# Editing a nanobody against a bacterial four-helix bundle protein

The target is a bacterial four-helix bundle protein.

Target sequence: MHNLRKLDVYAKELEVVGEVYKLTKGFPKEELFGLTSQLRRAVTSVVLNIAEGSGCGSDKEFLKFLSCALRSKHEVTACLGIALKLGYTNKETIKKLESNLEEISSMIIGLGRSLRKKV

Starting nanobody, numbered sequentially along the chain: EVQLQASGGGLVQAGGSLRLSCAASGSFIDILRMAWYRQSPGKERELVAKSMQGDISYADSVKGRFTISNDAAKNTVDLQMNSLKPEDTAVYYCNAFPLKYRGGKVVLESVWGQGTQVTVSS

Backbone model:
């Protein structure tokens, strides 16, 4: 039952993780423990919360992890906005990344609604 | 391939201390979660302590007695076990979620170390 959700949103988030690690390699080295670290932590938190939540025996626990994943996604979006403002990247470079993040948000929200109906 | 090596177990009297160490080796981008589990004979494996991106948590039965700590530079996680009780006797396993490349794609798959025996005599 959860394998299908695991494949879709989980696989898409892992693609986003790879793109963020590639993107942040180009950030100034003085950001290594600043914006780079924050962005990498936020994007990996999304995938960790999805993975840990899908392994729970309880829909109520899964909902808690999905809320954390969505909050972490919003942090990714905020960090990308900071990187744009500081000139570390540009809109064209992150266009696909932003599109994938919005799709992941929709998947998380839709999954949360489905779980609440069953409760 | 990521491998976990656990060490530091042994025999100790009740009230004593032991320090377990788990080292990750192999090819990976980062380790996103490290944890210690234990399993007593005839019981299911249970979570003892975990460290996930700076968030640390413990099983109620070990709070105040056990401390988990990481060294990201060495890719190790240690479990300091104080005030040991006979009930803590178990095989202790480390577990990790490494982030790694496979065929040009990023994957995240759980890995288990081999256990280390902890025996607490009364």
């Amino acid at each position: 039952m959860h394998n299908l959700r695991k494949l879709d949103v989980y696989a898409k988030e892992l693609e986003v993780v790879g793109e963020v690690y590639k993107l942040t390699k180009g950030f100034p080295k003085e950001e290594l423990f600043g914006l780079t670290s924050q962005l990498r932590r936020a994007v990996t938190s999304v995938v960790l919360n999805i993975a840990e939540g899908s392994g729970c025996g309880s829909d109520k626990e899964f909902l808690k992890f999905l809320s954390c994943a969505l909050r972490s996604k919003h942090e990714v979006t905020a960090c990308l906005g900071i990187a744009l403002k500081l000139g570390y990247t540009n809109k064209e470079t992150i266009k696909k990344l932003e599109s994938n993040l919005e799709e992941i948000s929709s998947m998380i929200i839709g999954l949360g609604r489905s779980l609440r109906k069953k409760v | 391939e990521v491998q976990l090596q656990a060490s530091g177990g042994g025999l100790v009297q009740a009230g004593g201390s032991l320090r377990l160490s788990c080292a990750a080796s192999g090819s990976f981008i980062d380790i996103l979660r490290m944890a210690w589990y234990r399993q007593s004979p005839g019981k299911e494996r249970e979570l003892v302590a975990k460290s996930m991106q700076g968030d640390i948590s413990y099983a109620d039965s070990v709070k105040g007695r056990f401390t988990i700590s990481n060294d990201a530079a060495k890719n190790t996680v240690d479990l300091q076990m104080n005030s040991l009780k006979p009930e803590d006797t178990a095989v202790y396993y480390c577990n990790a979620f490494p982030l790694k490349y496979r065929g040009g794609k990023v994957v995240l798959e759980s890995v288990w170390g081999q256990g280390t025996q902890v025996t607490v005599s009364s």

All structures here are computed, and every statement about binding is a prediction drawn from them rather than a measurement.

## The nanobody's CDR1 and CDR2 loops

The first candidate has arginine in place of the nanobody's Lys50, and is predicted to bind more tightly than the starting design. Both side chains form a salt bridge with target Glu52. Arginine's longer reach and broader charged group may meet the carboxylate more comfortably. This candidate becomes the baseline.

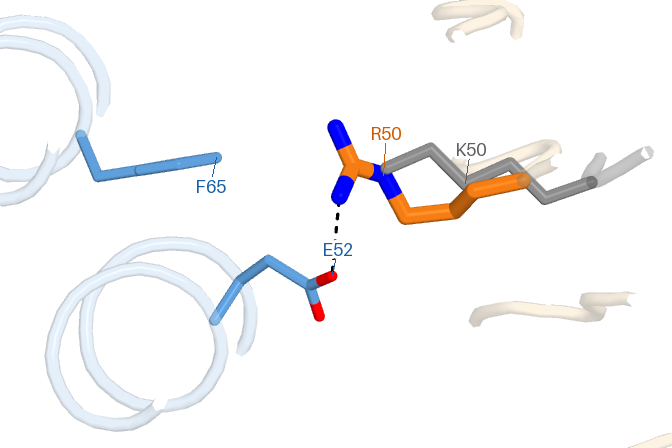
Arginine replaces Lys50 near target Glu52 and Phe65, with the old side chain gray, the new one orange and target residues blue. Only one of the repeated predictions is pictured each time, with dashes for its possible hydrogen bonds; a bond that most other predictions lack is treated as absent in the text.

With lysine back in place of Arg50 and tyrosine in place of Phe97, predicted affinity is lower. The salt bridge at position 50 survives, but Tyr97 only grazes target Leu48, where phenylalanine sat snugly, and the nanobody's Arg33 stops packing against target Glu52. Either edit could be responsible, and neither is kept.

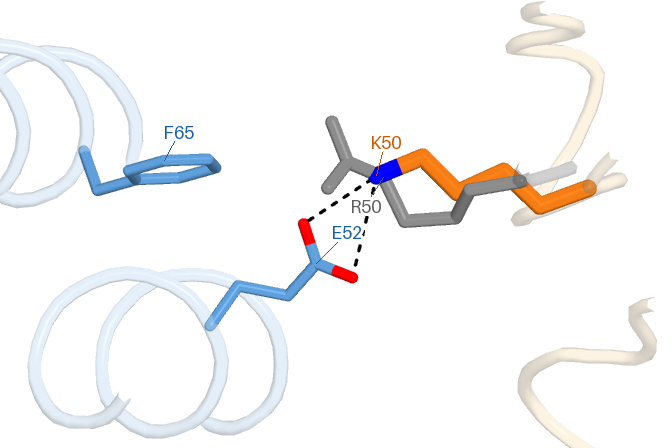
Lysine replaces Arg50 near target Glu52 and Phe65.

Isoleucine in place of Arg33 is predicted to bind much more weakly. Arginine lies against target Leu48 and Glu52 and pairs with the latter's charge, while the short, neutral isoleucine merely brushes Leu48. The nanobody's Arg50 loses its salt bridge too, so Glu52 is left without either partner. New contacts with target Tyr21 and Leu14 apparently cannot compensate.

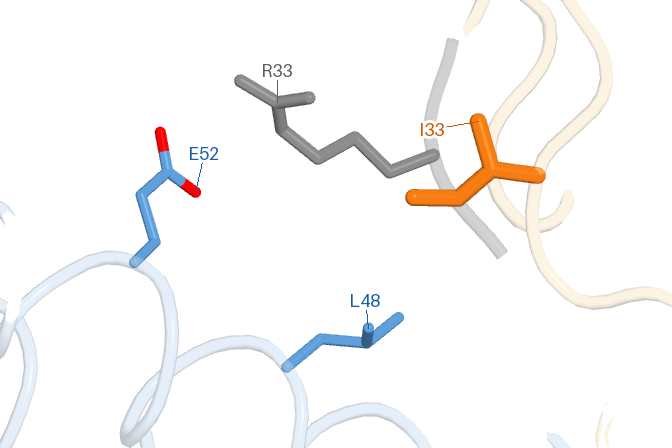
Isoleucine replaces Arg33 near target Leu48 and Glu52.

Next come serine in place of Ile29 and tryptophan in place of Asp30, and predicted affinity is far lower. In the baseline, Ile29 rests against target Tyr21, which Asp30 hardly reaches. The candidate cannot be placed reliably on the target, so lost hydrophobic contact and added bulk both remain possible causes.

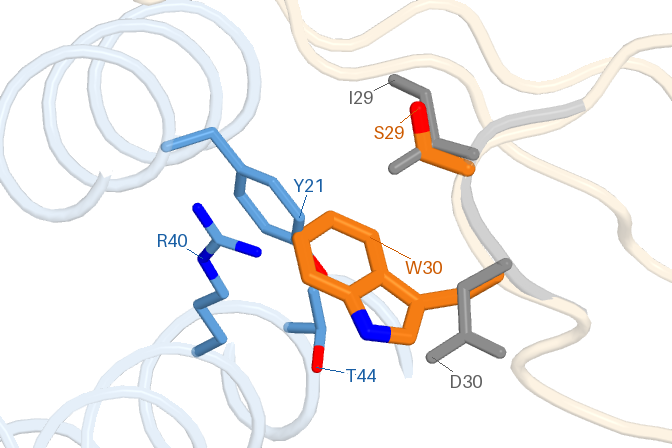
Serine replaces Ile29 and tryptophan replaces Asp30 near target Tyr21, Arg40 and Thr44, with the variant laid onto the earlier design's pose.

Asparagine in place of Arg33 also gives much lower predicted affinity, this time without a dependable binding geometry. Since both a hydrophobic and a polar substitute fare badly, the position probably needs arginine's length and positive charge to engage target Glu52.

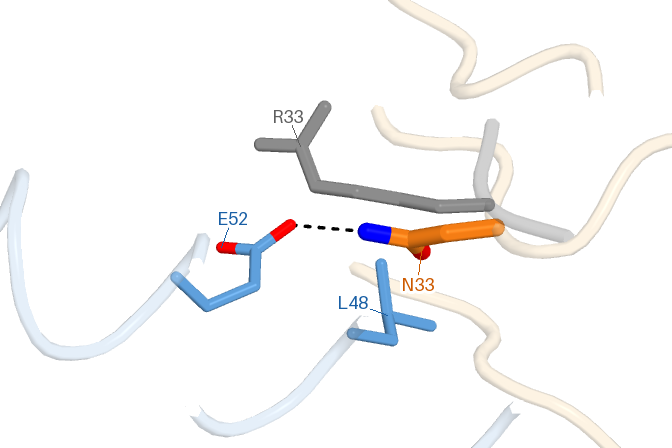
Asparagine replaces Arg33 near target Leu48 and Glu52.

A candidate with glutamate in place of Gln53 and glutamine in place of Gly54 is predicted to bind far more weakly. Gln53 hydrogen-bonds to target Thr44 and the backbone of Arg41, and leans on Ser45 and Leu48; Gly54 makes no lasting contact. The new arrangement is uncertain. Glutamate lacks glutamine's side-chain hydrogen-bond donor, and replacing glycine may strain the loop, but these effects cannot be separated.

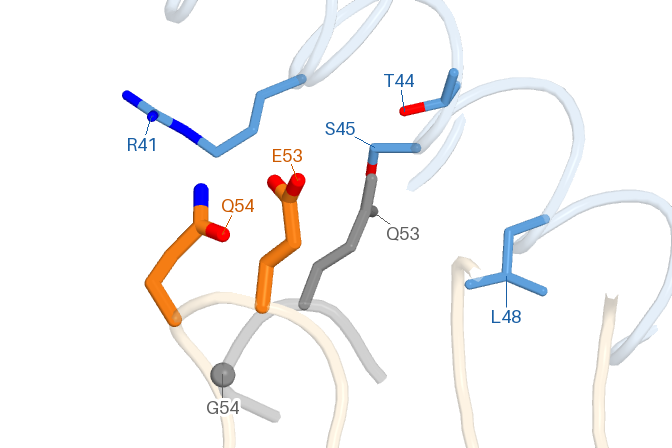
Glutamate replaces Gln53 and glutamine replaces Gly54 near target Arg41, Thr44, Ser45 and Leu48.

Predicted affinity is far lower with valine in place of Leu32. Leucine nestles against target Thr44 and Leu48, whereas the valine candidate finds no convincing position on the target. Branching close to the backbone might disturb the loop, though there are no reliable new contacts to confirm it.

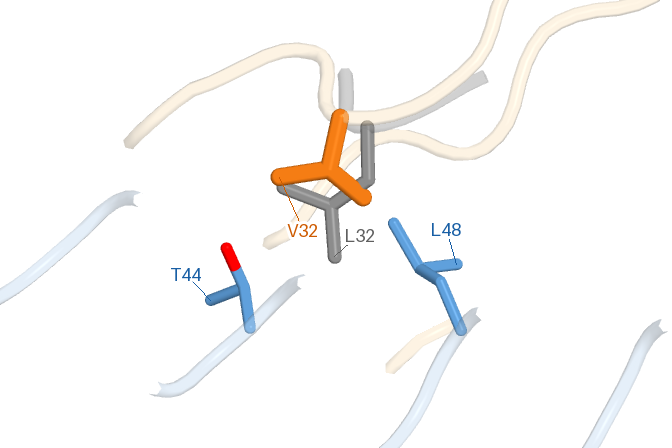
Valine replaces Leu32 near target Thr44 and Leu48.

## The surface around target Tyr21

Tryptophan in place of the nanobody's Leu99 is predicted to bind much more weakly. Leucine fits against target Val17 and Tyr21, and with tryptophan the complex cannot be modeled with confidence. The large, rigid ring may be the wrong shape for this spot.

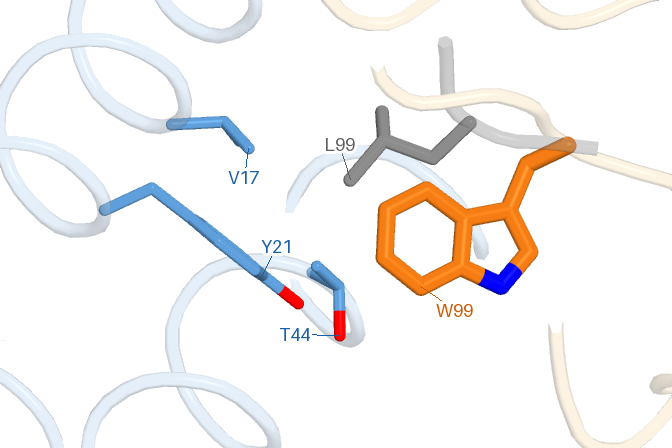
Tryptophan replaces Leu99 near target Val17, Tyr21 and Thr44.

With tryptophan in place of Tyr101, predicted affinity is higher. Tyrosine only skims target Tyr21, while tryptophan spreads across Gly18, Tyr21 and Lys22. Glycine's lack of a side chain probably leaves room on the helix for a broad ring. The baseline now carries Arg50 and Trp101.

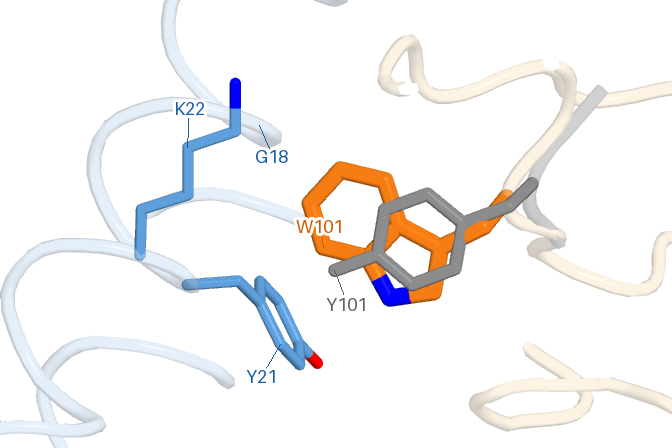
Tryptophan replaces Tyr101 near target Gly18, Tyr21 and Lys22.

Combining tyrosine in place of Arg50 with methionine in place of Val106 makes predicted affinity much lower. Tyr50 gives up the salt bridge and makes only glancing contact with target Glu52 and Phe65. Met106 extends valine's contact with target Gly18 to Val17 and Tyr21, but the nanobody's Trp101 stops packing against Tyr21. Lost charge pairing and crowding are both plausible, and neither edit is carried forward.

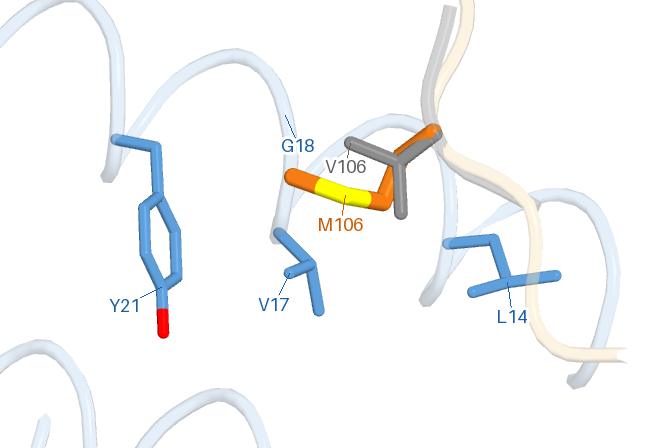
Methionine replaces Val106 near target Leu14, Val17, Gly18 and Tyr21.

## The faces of the two target helices

Valine in place of Leu32, together with tryptophan in place of Met52, is predicted to bind far more weakly. Both original side chains touch target Leu48, with Leu32 also meeting Thr44, and no trustworthy complex emerges after the edits. Valine was already costly alone, so this says little about the tryptophan.

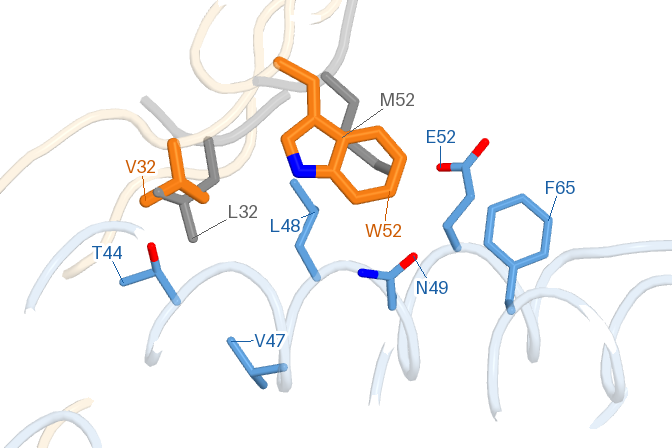
Tryptophan replaces Met52 and valine replaces Leu32 near target Thr44, Val47, Leu48, Asn49, Glu52 and Phe65.

Valine in place of Leu99 yields much lower predicted affinity, and the nanobody's placement is again unresolved. Valine may be too short to reach target Val17 and Tyr21 as leucine does. With the larger tryptophan also faring poorly, this site seems to select for size and shape as well as hydrophobicity.

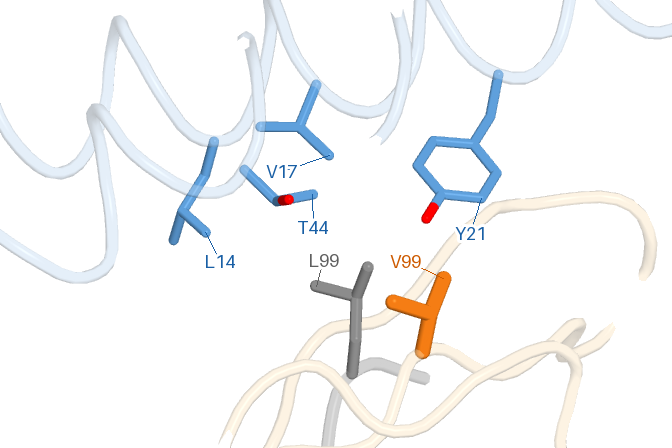
Valine replaces Leu99 near target Leu14, Val17, Tyr21 and Thr44.

The candidate with threonine in place of Gln53 is predicted to bind much more weakly. Threonine settles against target Arg41, giving up glutamine's hydrogen bond to Thr44 and its contacts with Ser45 and Leu48. The nanobody's Arg33 and Phe97 gain contact with Leu48, and Phe97 with target Ala51, but this evidently falls short. Glutamine's long, amide-tipped side chain seems better suited to spanning this part of the helix.

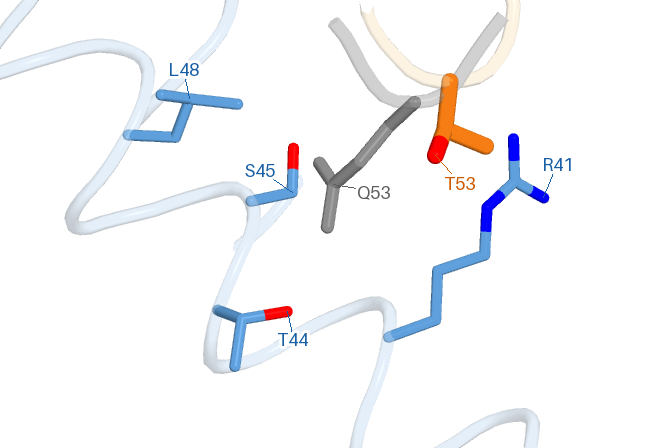
Threonine replaces Gln53 near target Arg41, Thr44, Ser45 and Leu48.

Aspartate in place of Leu32 leaves predicted affinity about the same, and the baseline stands. Unlike leucine, aspartate scarcely meets target Thr44 and Leu48. However, the nanobody's Phe97 and Leu108 close in on Leu48, and Gln53 moves its hydrogen bond from Thr44 to Ser45, which may offset the loss. Hydrophobic contact from position 32 thus looks dispensable, and its loss alone would not explain the valine result.

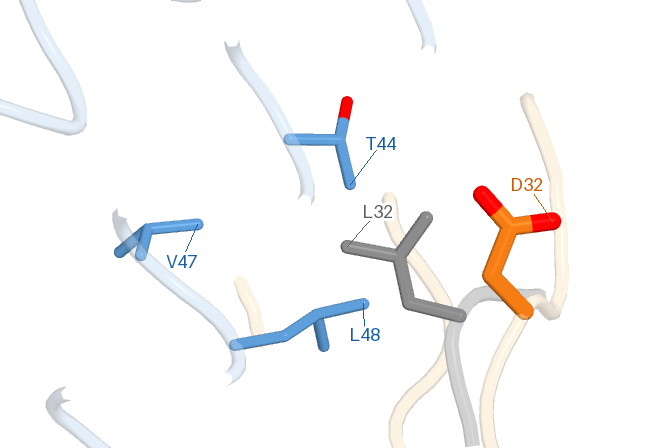
Aspartate replaces Leu32 near target Thr44, Val47 and Leu48.

With proline in place of Leu32 and leucine in place of Glu109, the nanobody is predicted to bind much more tightly. Proline keeps the contacts with target Thr44 and Leu48, and neither residue at 109 steadily touches the target. The nanobody's Leu108 gains contact with Leu48, while Gln53 loses its hydrogen bond to Thr44. These small shifts hardly explain the gain. Proline may stiffen CDR1, or removing a negative charge may help, but neither edit is tested alone. Both join the baseline.

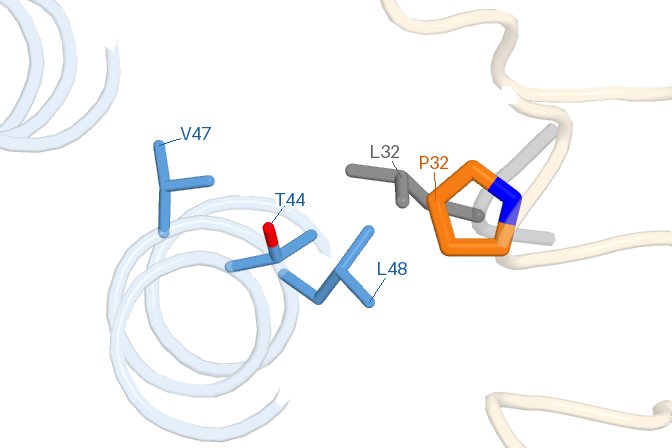
Proline replaces Leu32 near target Thr44, Val47 and Leu48.

Proline in place of Phe97, paired with valine in place of Leu99, gives far lower predicted affinity. In this baseline, Phe97 lightly touches target Leu48, Ala51 and Glu52, and Leu99 lies against Val17 and Tyr21. The candidate has no well-defined position on the target. Valine at 99 was damaging by itself, so proline's share is unknown.

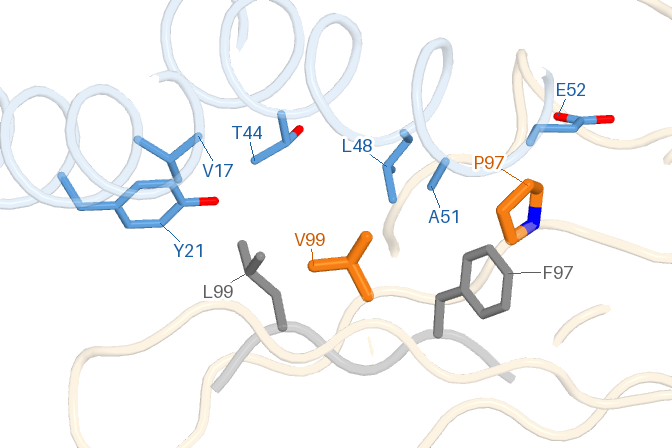
Valine replaces Leu99 and proline replaces Phe97 near target Val17, Tyr21, Thr44, Leu48, Ala51 and Glu52.

## The whole interface

The best design carries Pro32, Arg50, Trp101 and Leu109. Its interface is modeled with confidence, and it is predicted to bind much more tightly than the starting nanobody.

Final sequence: EVQLQASGGGLVQAGGSLRLSCAASGSFIDIPRMAWYRQSPGKERELVARSMQGDISYADSVKGRFTISNDAAKNTVDLQMNSLKPEDTAVYYCNAFPLKWRGGKVVLLSVWGQGTQVTVSS

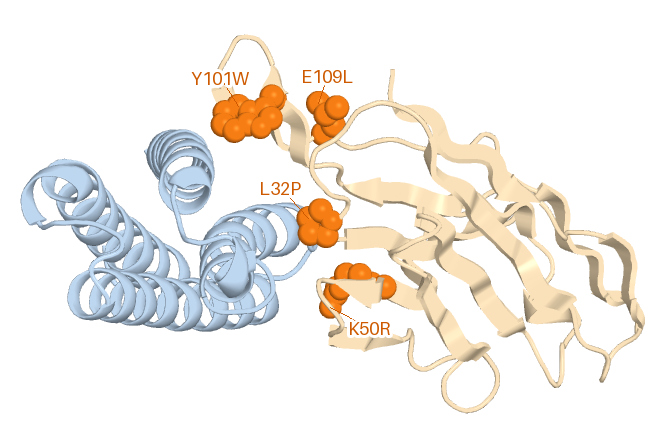
The final complex, with the target pale blue, the nanobody pale orange and side chains that differ from the start as orange spheres.

The predictions favor long, positively charged side chains facing target Glu52, with arginine at both nanobody positions 33 and 50. Around target Tyr21 they favor fitted hydrophobic groups: leucine at 99 against Val17, and tryptophan at 101 across Gly18 and Lys22, flanked by the original Ile29 and Val106.

Target Leu48 gathers the nanobody's Pro32, Met52, Gln53 and Leu108. Glutamine is preferred at 53, where it also reaches Ser45 and hydrogen-bonds to the backbone of Arg41. Proline at 32 is supported only in combination with leucine at 109.

The predictions argue against short, neutral residues at 33, threonine at 53, valine at 32, and either valine or tryptophan at 99. They also discourage trading away the salt bridges to Glu52, since extra packing elsewhere never makes up for them in these candidates.